# Refining a minibinder against a Myxococcales heavy-metal-associated domain

The target is a heavy-metal-associated domain-containing protein from a Myxococcales bacterium, possibly just one domain of it: MTTTIHEVHGMTCGGCVNTLTKALERAFPEAKVKVTLEGGRAELEGPHEPAKVAEVVEGAGFDYAGPLEA

The starting design is a 91-residue helical minibinder: SLFRRTVLRVYRENPDIRRAMVEEPDMAAELIFKLMKLAAERLGYSEEEYKALVRKYREAMHEVAFRMMKAKYSEEEILELIDEAMRRVEQ

Here is the predicted structure of the unmutated complex.
């Protein structure tokens, strides 16, 4: 069971949390996704490849600022 | 700008992307940034240069994506939304 937390910058618009949440859920359908606007964080719990999270974040138009301690 | 014109050209040249924009509006943001990435690659921009372009246009492009999720637009109308958004940032 894998849990990772990621710092994300650039989430400043009203729909940004929903946009990133949907992109992550599409990429990692078996993981539980929680995106927090305050503090700019994405948390994934369950099966996923942590190295691919950065690609998904940037593909949705945000800045991946690195992994954080889970 | 040359980047903006290249984004529009890539949109015109990729019927699969145009179709996806209409048929899967929930993916609008991802598709718009895919266009921007393809345009940056065509122009030979570095990763760092591409990231600067993302920061420049990000807010306007997410607003376009948001509008696409709220209403139905044709392929031609979507091109105009993207063009208008990019021109507004460049002013």
């Amino acid at each position: 069971m894998t849990t990772t937390i990621h710092e994300v910058h650039g989430m400043t618009c009203g729909g940004c949390v929903n946009t990133l949440t949907k992109a992550l859920e599409r990429a990692f359908p078996e993981a539980k996704v929680k995106v927090t606007l305050e503090g700019g964080r994405a948390e994934l719990e369950g099966p996923h490849e942590p190295a691919k999270v950065a690609e998904v974040v940037e593909g949705a138009g945000f800045d991946y600022a690195g992994p954080l301690e889970a | 700008s040359l980047f903006r014109r290249t984004v529009l050209r890539v949109y015109r040249e990729n019927p699969d992307i145009r179709r996806a924009m209409v048929e899967e509006p929930d993916m609008a943001a991802e598709l718009i940034f895919k266009l921007m990435k393809l345009a940056a690659e065509r122009l030979g921009y570095s990763e760092e240069e591409y990231k600067a372009l993302v920061r420049k246009y990000r807010e306007a492009m997410h607003e376009v994506a948001f509008r696409m999720m709220k209403a139905k637009y044709s392929e031609e109308e979507i091109l105009e939304l993207i063009d208008e958004a990019m021109r507004r940032v460049e002013q």

The site includes helical target residues, among them Cys16, Asn18, Thr19, Lys22, Ala23, Arg26 and Glu58 to Ala60. Loops contribute Gly10, Cys13, Gly15, Gly61 and Phe62, and a strand supplies Asp63. The binder faces this surface with its third and fourth helices and a nearby loop.

All structures and outcomes here are computed predictions, with no experimental check. Each step makes substitutions in the template, the best design so far, and is judged against it.

## Step 1: E30I, M69I and L79F

Together, E30I, M69I and L79F have a negative predicted effect. The binder's Glu30 lies against target Ala23 and forms a salt bridge with Arg26. Isoleucine gives up both to touch target Ala60, while binder Glu24 takes over the pairing with Arg26. Binder positions 69 and 79 make no lasting contact before or after, and the cost cannot be assigned to one substitution.

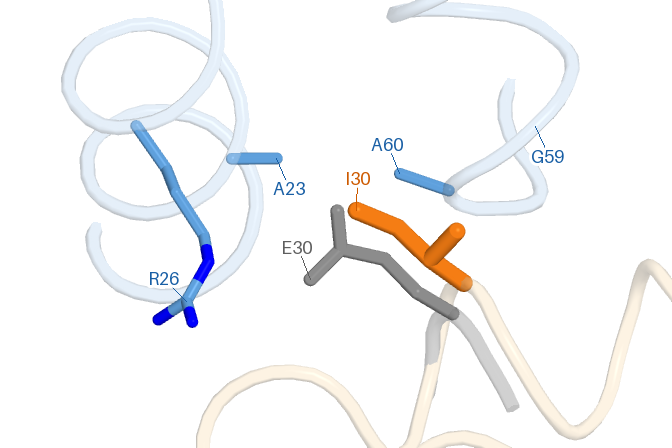
E30I near Ala23, Arg26, Gly59 and Ala60, with the old side chain gray, the new one orange and target residues blue. Here and below, any dashes link polar atoms that lie close in one sampled model; the text follows the consensus of the predictions, so the two can differ.

## Step 2: R58K

The predicted effect of R58K is strongly negative. Arg58, on the binder's fourth helix, rests on target Gly10, hydrogen bonds to the Gly61 backbone and pairs with Asp63. Lysine keeps only the salt bridge. Binder Val54 also leaves Gly61, though Met69 gains target Gly15. Charge alone seems insufficient: arginine's broad, flat tip can serve several partners at once.

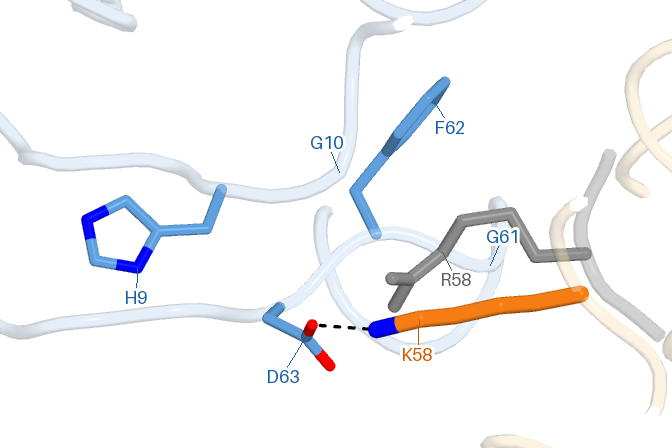
R58K beside target Gly10, Gly61 and Asp63.

## Step 3: D26E, M27L and F33L

D26E, M27L and F33L give a strongly negative predicted effect, leaving no reliable binding arrangement. In the template, binder Asp26 pairs with target Lys22, Met27 grazes Arg26, and Phe33 covers target Ala60 and Gly61. Small residues leave backbone exposed for a flat ring to lie on, so losing phenylalanine is one possible cause.

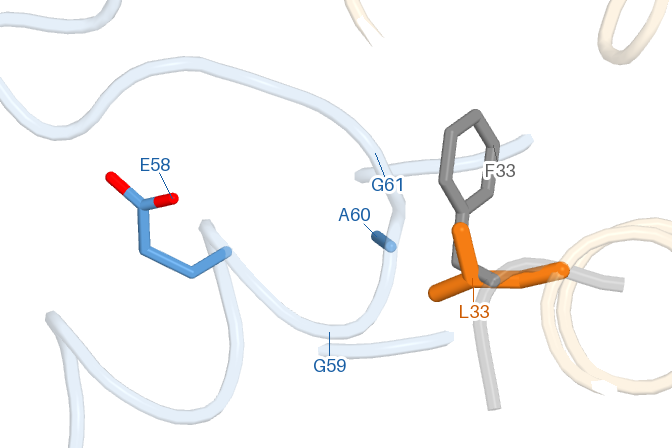
F33L near target Gly59, Ala60 and Gly61.

## Step 4: D26W, A29H and F33Y

With D26W, A29H and F33Y, the predicted effect is very negative and the binder's placement uncertain. Tryptophan removes the charge facing target Lys22, histidine adds bulk where binder Ala29 skims target Thr19, Gly59 and Ala60, and tyrosine adds a hydroxyl to the ring. Crowding is plausible but unproven.

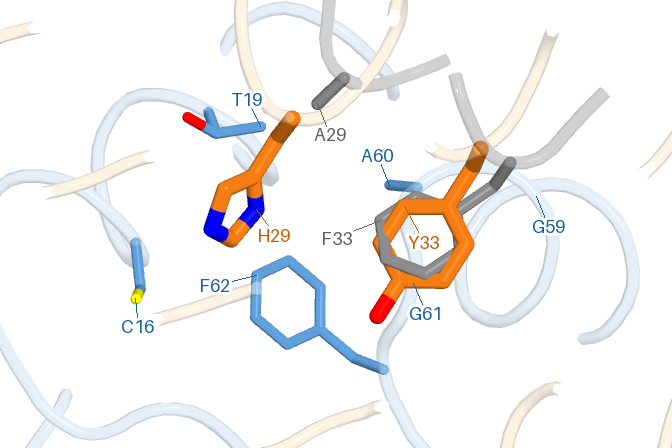
A29H and F33Y near target Thr19, Ala60 and Gly61.

## Step 5: A29M, E30D and F33Y

A large negative predicted effect follows A29M, E30D and F33Y, again without a dependable complex. On the binder's third helix, position 29 grows, the acid that reaches target Arg26 shortens, and Phe33 gains a hydroxyl. Any of these could disturb the fit.

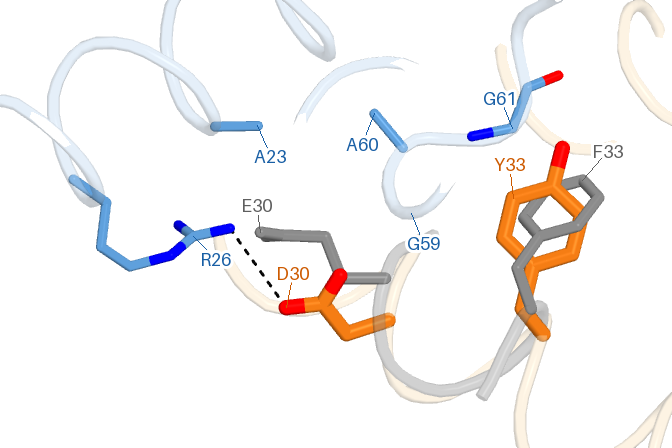
F33Y and E30D near target Ala23, Arg26, Ala60 and Gly61.

## Step 6: R67K

R67K is predicted to be neutral. Neither side chain engages the target from this spot on the binder's fourth helix, and the charge is preserved.

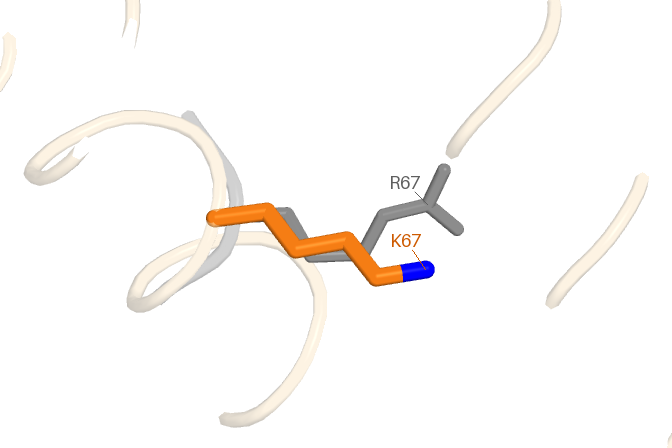
R67K, with no target residue close enough to show.

## Step 7: K51R

For K51R, the predicted effect is negligible. Both binder residues form a salt bridge with target Glu58, so here either positive side chain appears to serve.

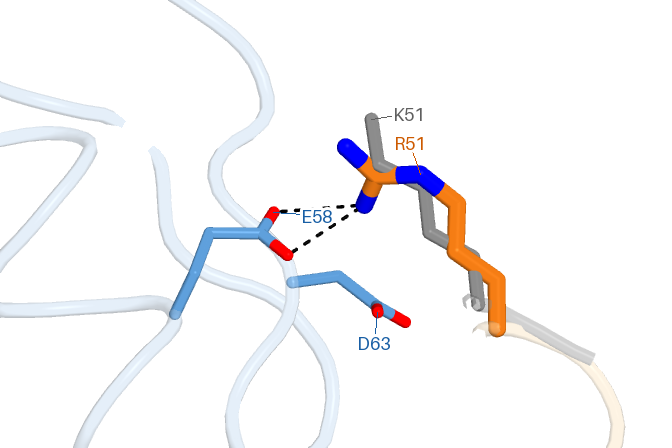
K51R near target Glu58 and Asp63.

## Step 8: E30I, F66D and M69I

The combination E30I, F66D and M69I has a strongly positive predicted effect and becomes the template. Binder Ile30 fits against target Ala23, Gly59 and Ala60, a patch suited to a nonpolar side chain. Asp66 retains phenylalanine's contact with target Gly15 and adds a hydrogen bond to Asn18. Ile69 reaches target Lys22, where methionine had no stable partner. Elsewhere, binder Glu24 pairs with Arg26, Asp26 rests against Lys22, and Ala29 settles on Ala60.

Step 1 also contains E30I and M69I, so the difference lies in adding F66D, omitting L79F, or both.

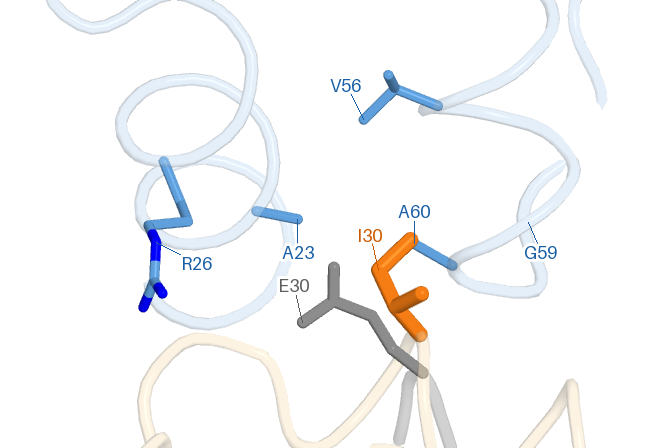
E30I among target Ala23, Val56, Gly59 and Ala60.

## Step 9: I82L

I82L leaves the prediction essentially unchanged. It exchanges similar hydrophobic residues on the binder's fifth helix, neither of which engages the target.

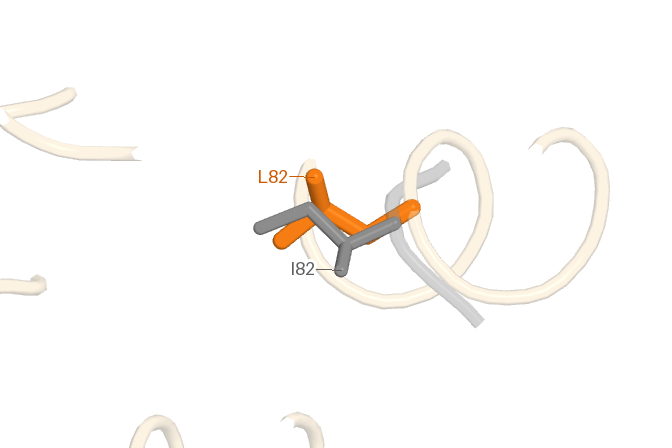
I82L, with no target residue near enough to draw.

## Step 10: A65Q

A65Q is strongly negative in its predicted effect. Binder Ala65 just brushes target Thr19, and glutamine hydrogen bonds to it. Binder Arg55 also gains target Asp63, and Arg58 gains Phe62. However, binder Asp66 loses Gly15 and Asn18, and Ala29 leaves Ala60. The longer side chain probably shifts the binder, so a new hydrogen bond can cost more than it brings.

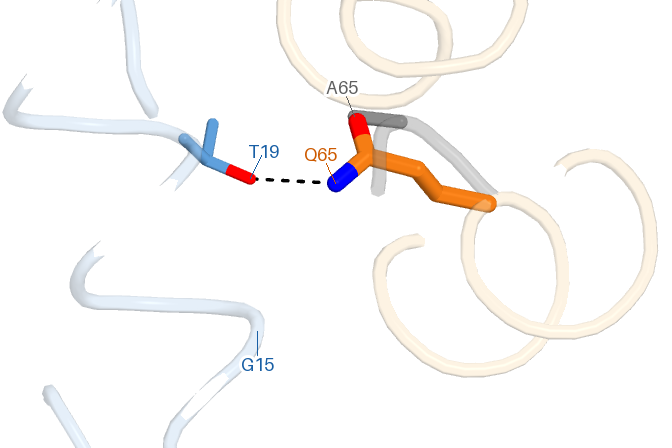
A65Q beside target Gly15 and Thr19.

## Step 11: R58Y

R58Y brings a sharply negative predicted effect, with no trustworthy placement of the binder. Tyrosine is flat and can donate a hydrogen bond, but it lacks the charge for target Asp63 and probably cannot copy arginine's fit at Gly10 and Gly61.

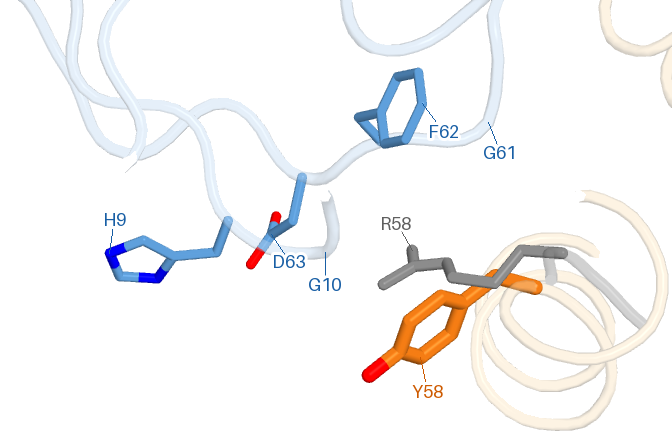
R58Y near target Gly10, Gly61 and Asp63.

## Step 12: M27D, F33I and D66W

For M27D, F33I and D66W, the predicted effect is heavily negative, and no convincing complex emerges. The binder gives up Met27's packing on target Arg26, the ring over Ala60 and Gly61, and the acid bonded to Asn18. Their separate costs are unknown.

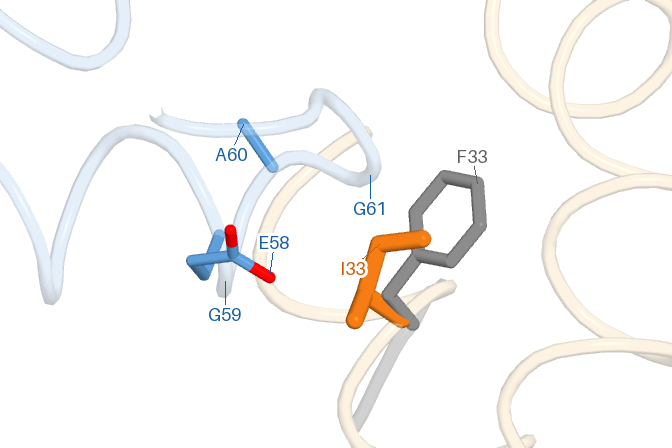
F33I near target Ala60 and Gly61, with the variant laid onto the earlier design's pose.

## Step 13: R58N

The predicted effect of R58N is very negative, and the binding arrangement is unresolved. Asparagine is polar but short and uncharged, so it is unlikely to span target Gly10, Gly61 and Asp63 as arginine does.

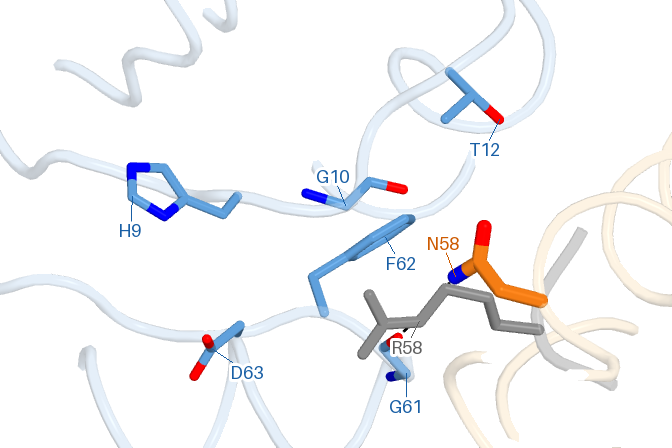
R58N near target Gly10, Gly61 and Asp63.

## Step 14: E24A, I30M and R58F

E24A, I30M and R58F produce a large negative predicted effect. Binder Ala24 loses the salt bridge to target Arg26, which Asp26 picks up. Met30 keeps isoleucine's contacts and adds target Val56, while binder His62 bonds to Thr19. Phe58 lies against target Gly10, Cys16, Gly61 and Phe62, but loses the backbone hydrogen bond and the Asp63 salt bridge. Given the other results at position 58, removing arginine is the likeliest cause.

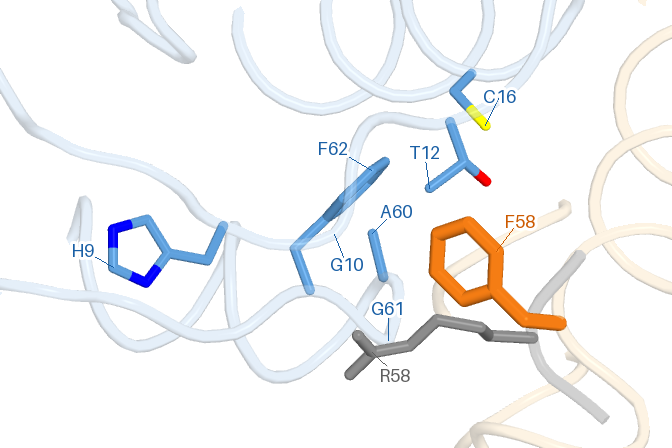
R58F among target Gly10, Cys16, Gly61 and Phe62.

## Step 15: Y45K, A60P and V89A

The predicted effect of Y45K, A60P and V89A is positive, and all three enter the template. They sit in a binder loop, the fourth helix and the fifth helix, respectively. None holds a contact with the target before or after, so contacts do not explain the gain. Proline usually disrupts helices, making this a poor basis for a general rule.

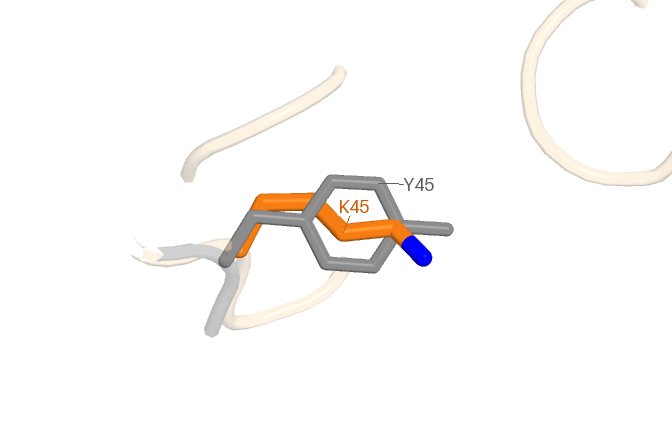
Y45K, with no target residue close enough to show.

## Step 16: D66F, I69M and K70E

Making D66F, I69M and K70E has a strongly negative predicted effect. Binder Phe66 still touches target Gly15 but cannot hydrogen bond to Asn18. Met69 trades Asn18 and Lys22 for Thr19, and Glu70 loses lysine's faint contact with Asn18. Further along, binder Arg58 leaves Gly10, and His62 loses Cys16 and a backbone hydrogen bond to Thr19. This partial reversal of step 8 supports Asp66 and Ile69, although K70E may contribute.

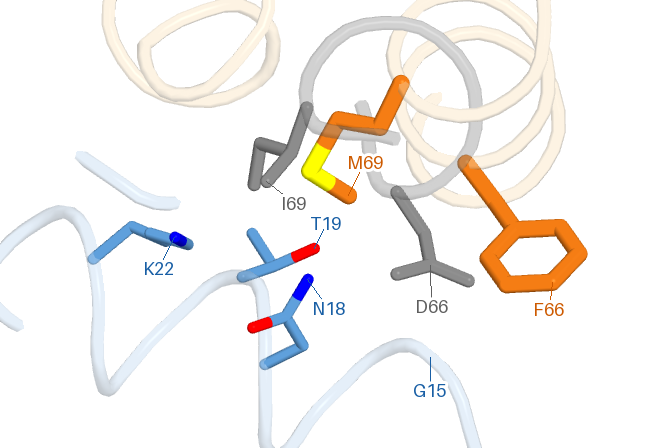
I69M and D66F near target Gly15, Asn18, Thr19 and Lys22.

## Step 17: V54H

V54H has a negative predicted effect. Histidine touches target Gly61 as valine does, but binder Arg58 loses Gly10 and its hydrogen bond to Gly61, and Ile30 loses Ala23. The larger ring may displace the arginine one helical turn away.

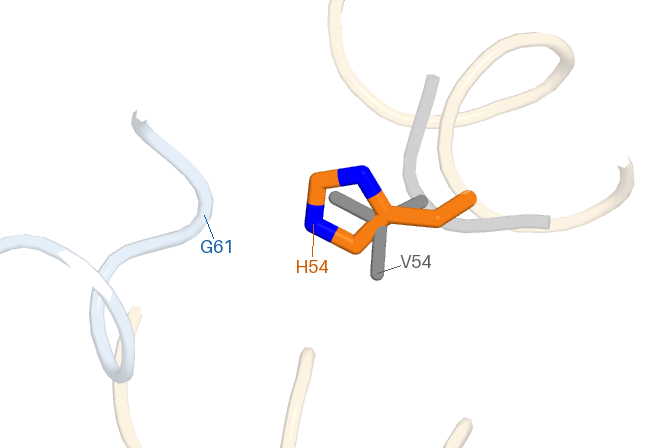
V54H beside target Gly61.

## Step 18: E24F, A29E and E63S

With E24F, A29E and E63S, the predicted effect is strongly negative and no pose is credible. The binder loses its salt bridge to target Arg26, puts a charge where Ala29 meets target Ala60, and shortens a residue that only grazes Cys13. The first two seem the likelier causes.

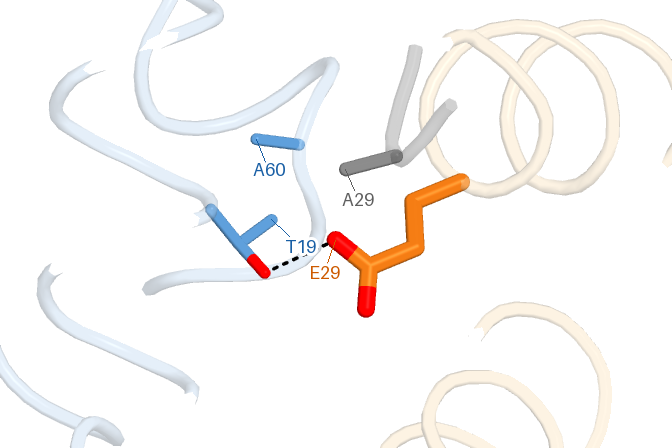
A29E near target Thr19 and Ala60.

## Step 19: H62V

The predicted effect of H62V is positive, and it joins the template. Binder His62 touches target Cys13, Cys16, Gly61 and Phe62, with hydrogen bonds to the Ala60 backbone and, through its own backbone, to Thr19. Valine drops those bonds and Gly61, packing against Cys13, Cys16, Thr19 and Phe62. Binder Arg58 gains Phe62, and Ile69 gains Thr19. This largely nonpolar patch appears to prefer a compact hydrophobic residue, even at the price of hydrogen bonds.

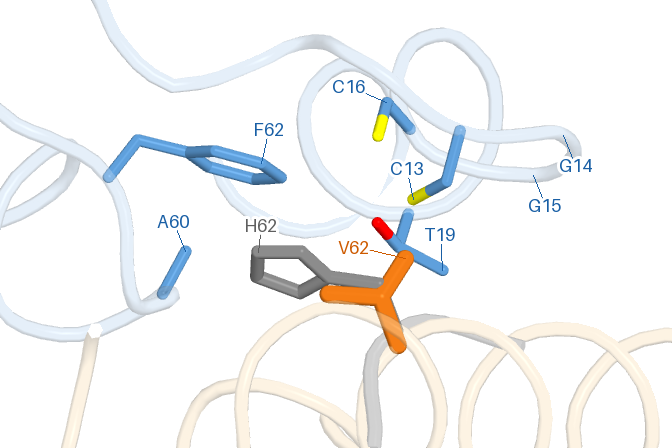
H62V among target Cys13, Cys16, Thr19 and Phe62.

## The resulting design

The best design carries E30I, Y45K, A60P, H62V, F66D, M69I and V89A. Its interface is confidently modelled, and the predicted effect relative to the start is strongly positive.

Its sequence is: SLFRRTVLRVYRENPDIRRAMVEEPDMAAILIFKLMKLAAERLGKSEEEYKALVRKYREPMVEVADRMIKAKYSEEEILELIDEAMRRAEQ

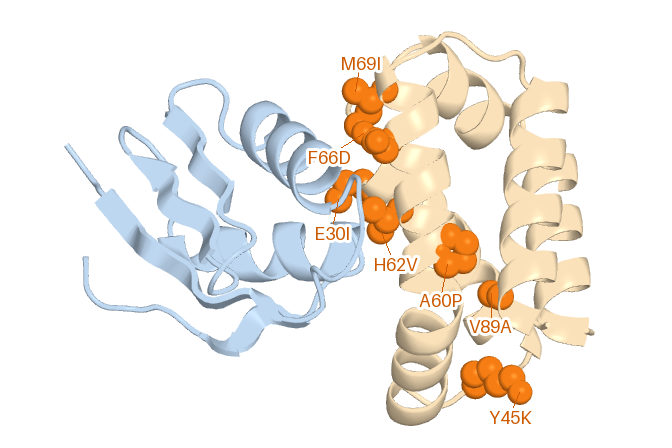
The final complex, with the target pale blue, the binder pale orange and side chains that differ from the start as orange spheres.

## What this target wants from a binder

The predictions most clearly favor arginine at binder position 58, joining target Gly10, the Gly61 backbone and Asp63. Lysine, tyrosine and asparagine all fall far short. Around it, they favor compact side chains: Val54 on Gly61, Val62 against the cysteines and target Phe62, and Ala65 by Thr19.

On the third helix, the favored designs cover the target's Ala23 and Gly59 to Gly61 surface with nonpolar Ala29, Ile30 and Phe33. Asp66 bonds to target Asn18, and Ile69 lies on Thr19 and Lys22. These five positions are only ever changed in combinations, so their individual importance is less certain. Charge pairs complete the interface, with binder Glu24 facing target Arg26 and lysine or arginine at position 51 facing Glu58.

The predictions argue against replacing binder Arg58 or putting bulkier polar residues at positions 54 and 65, and, more tentatively, against enlarging Ala29 or altering Phe33. They favor a close fit across the whole site over an added hydrogen bond that unsettles its neighbors.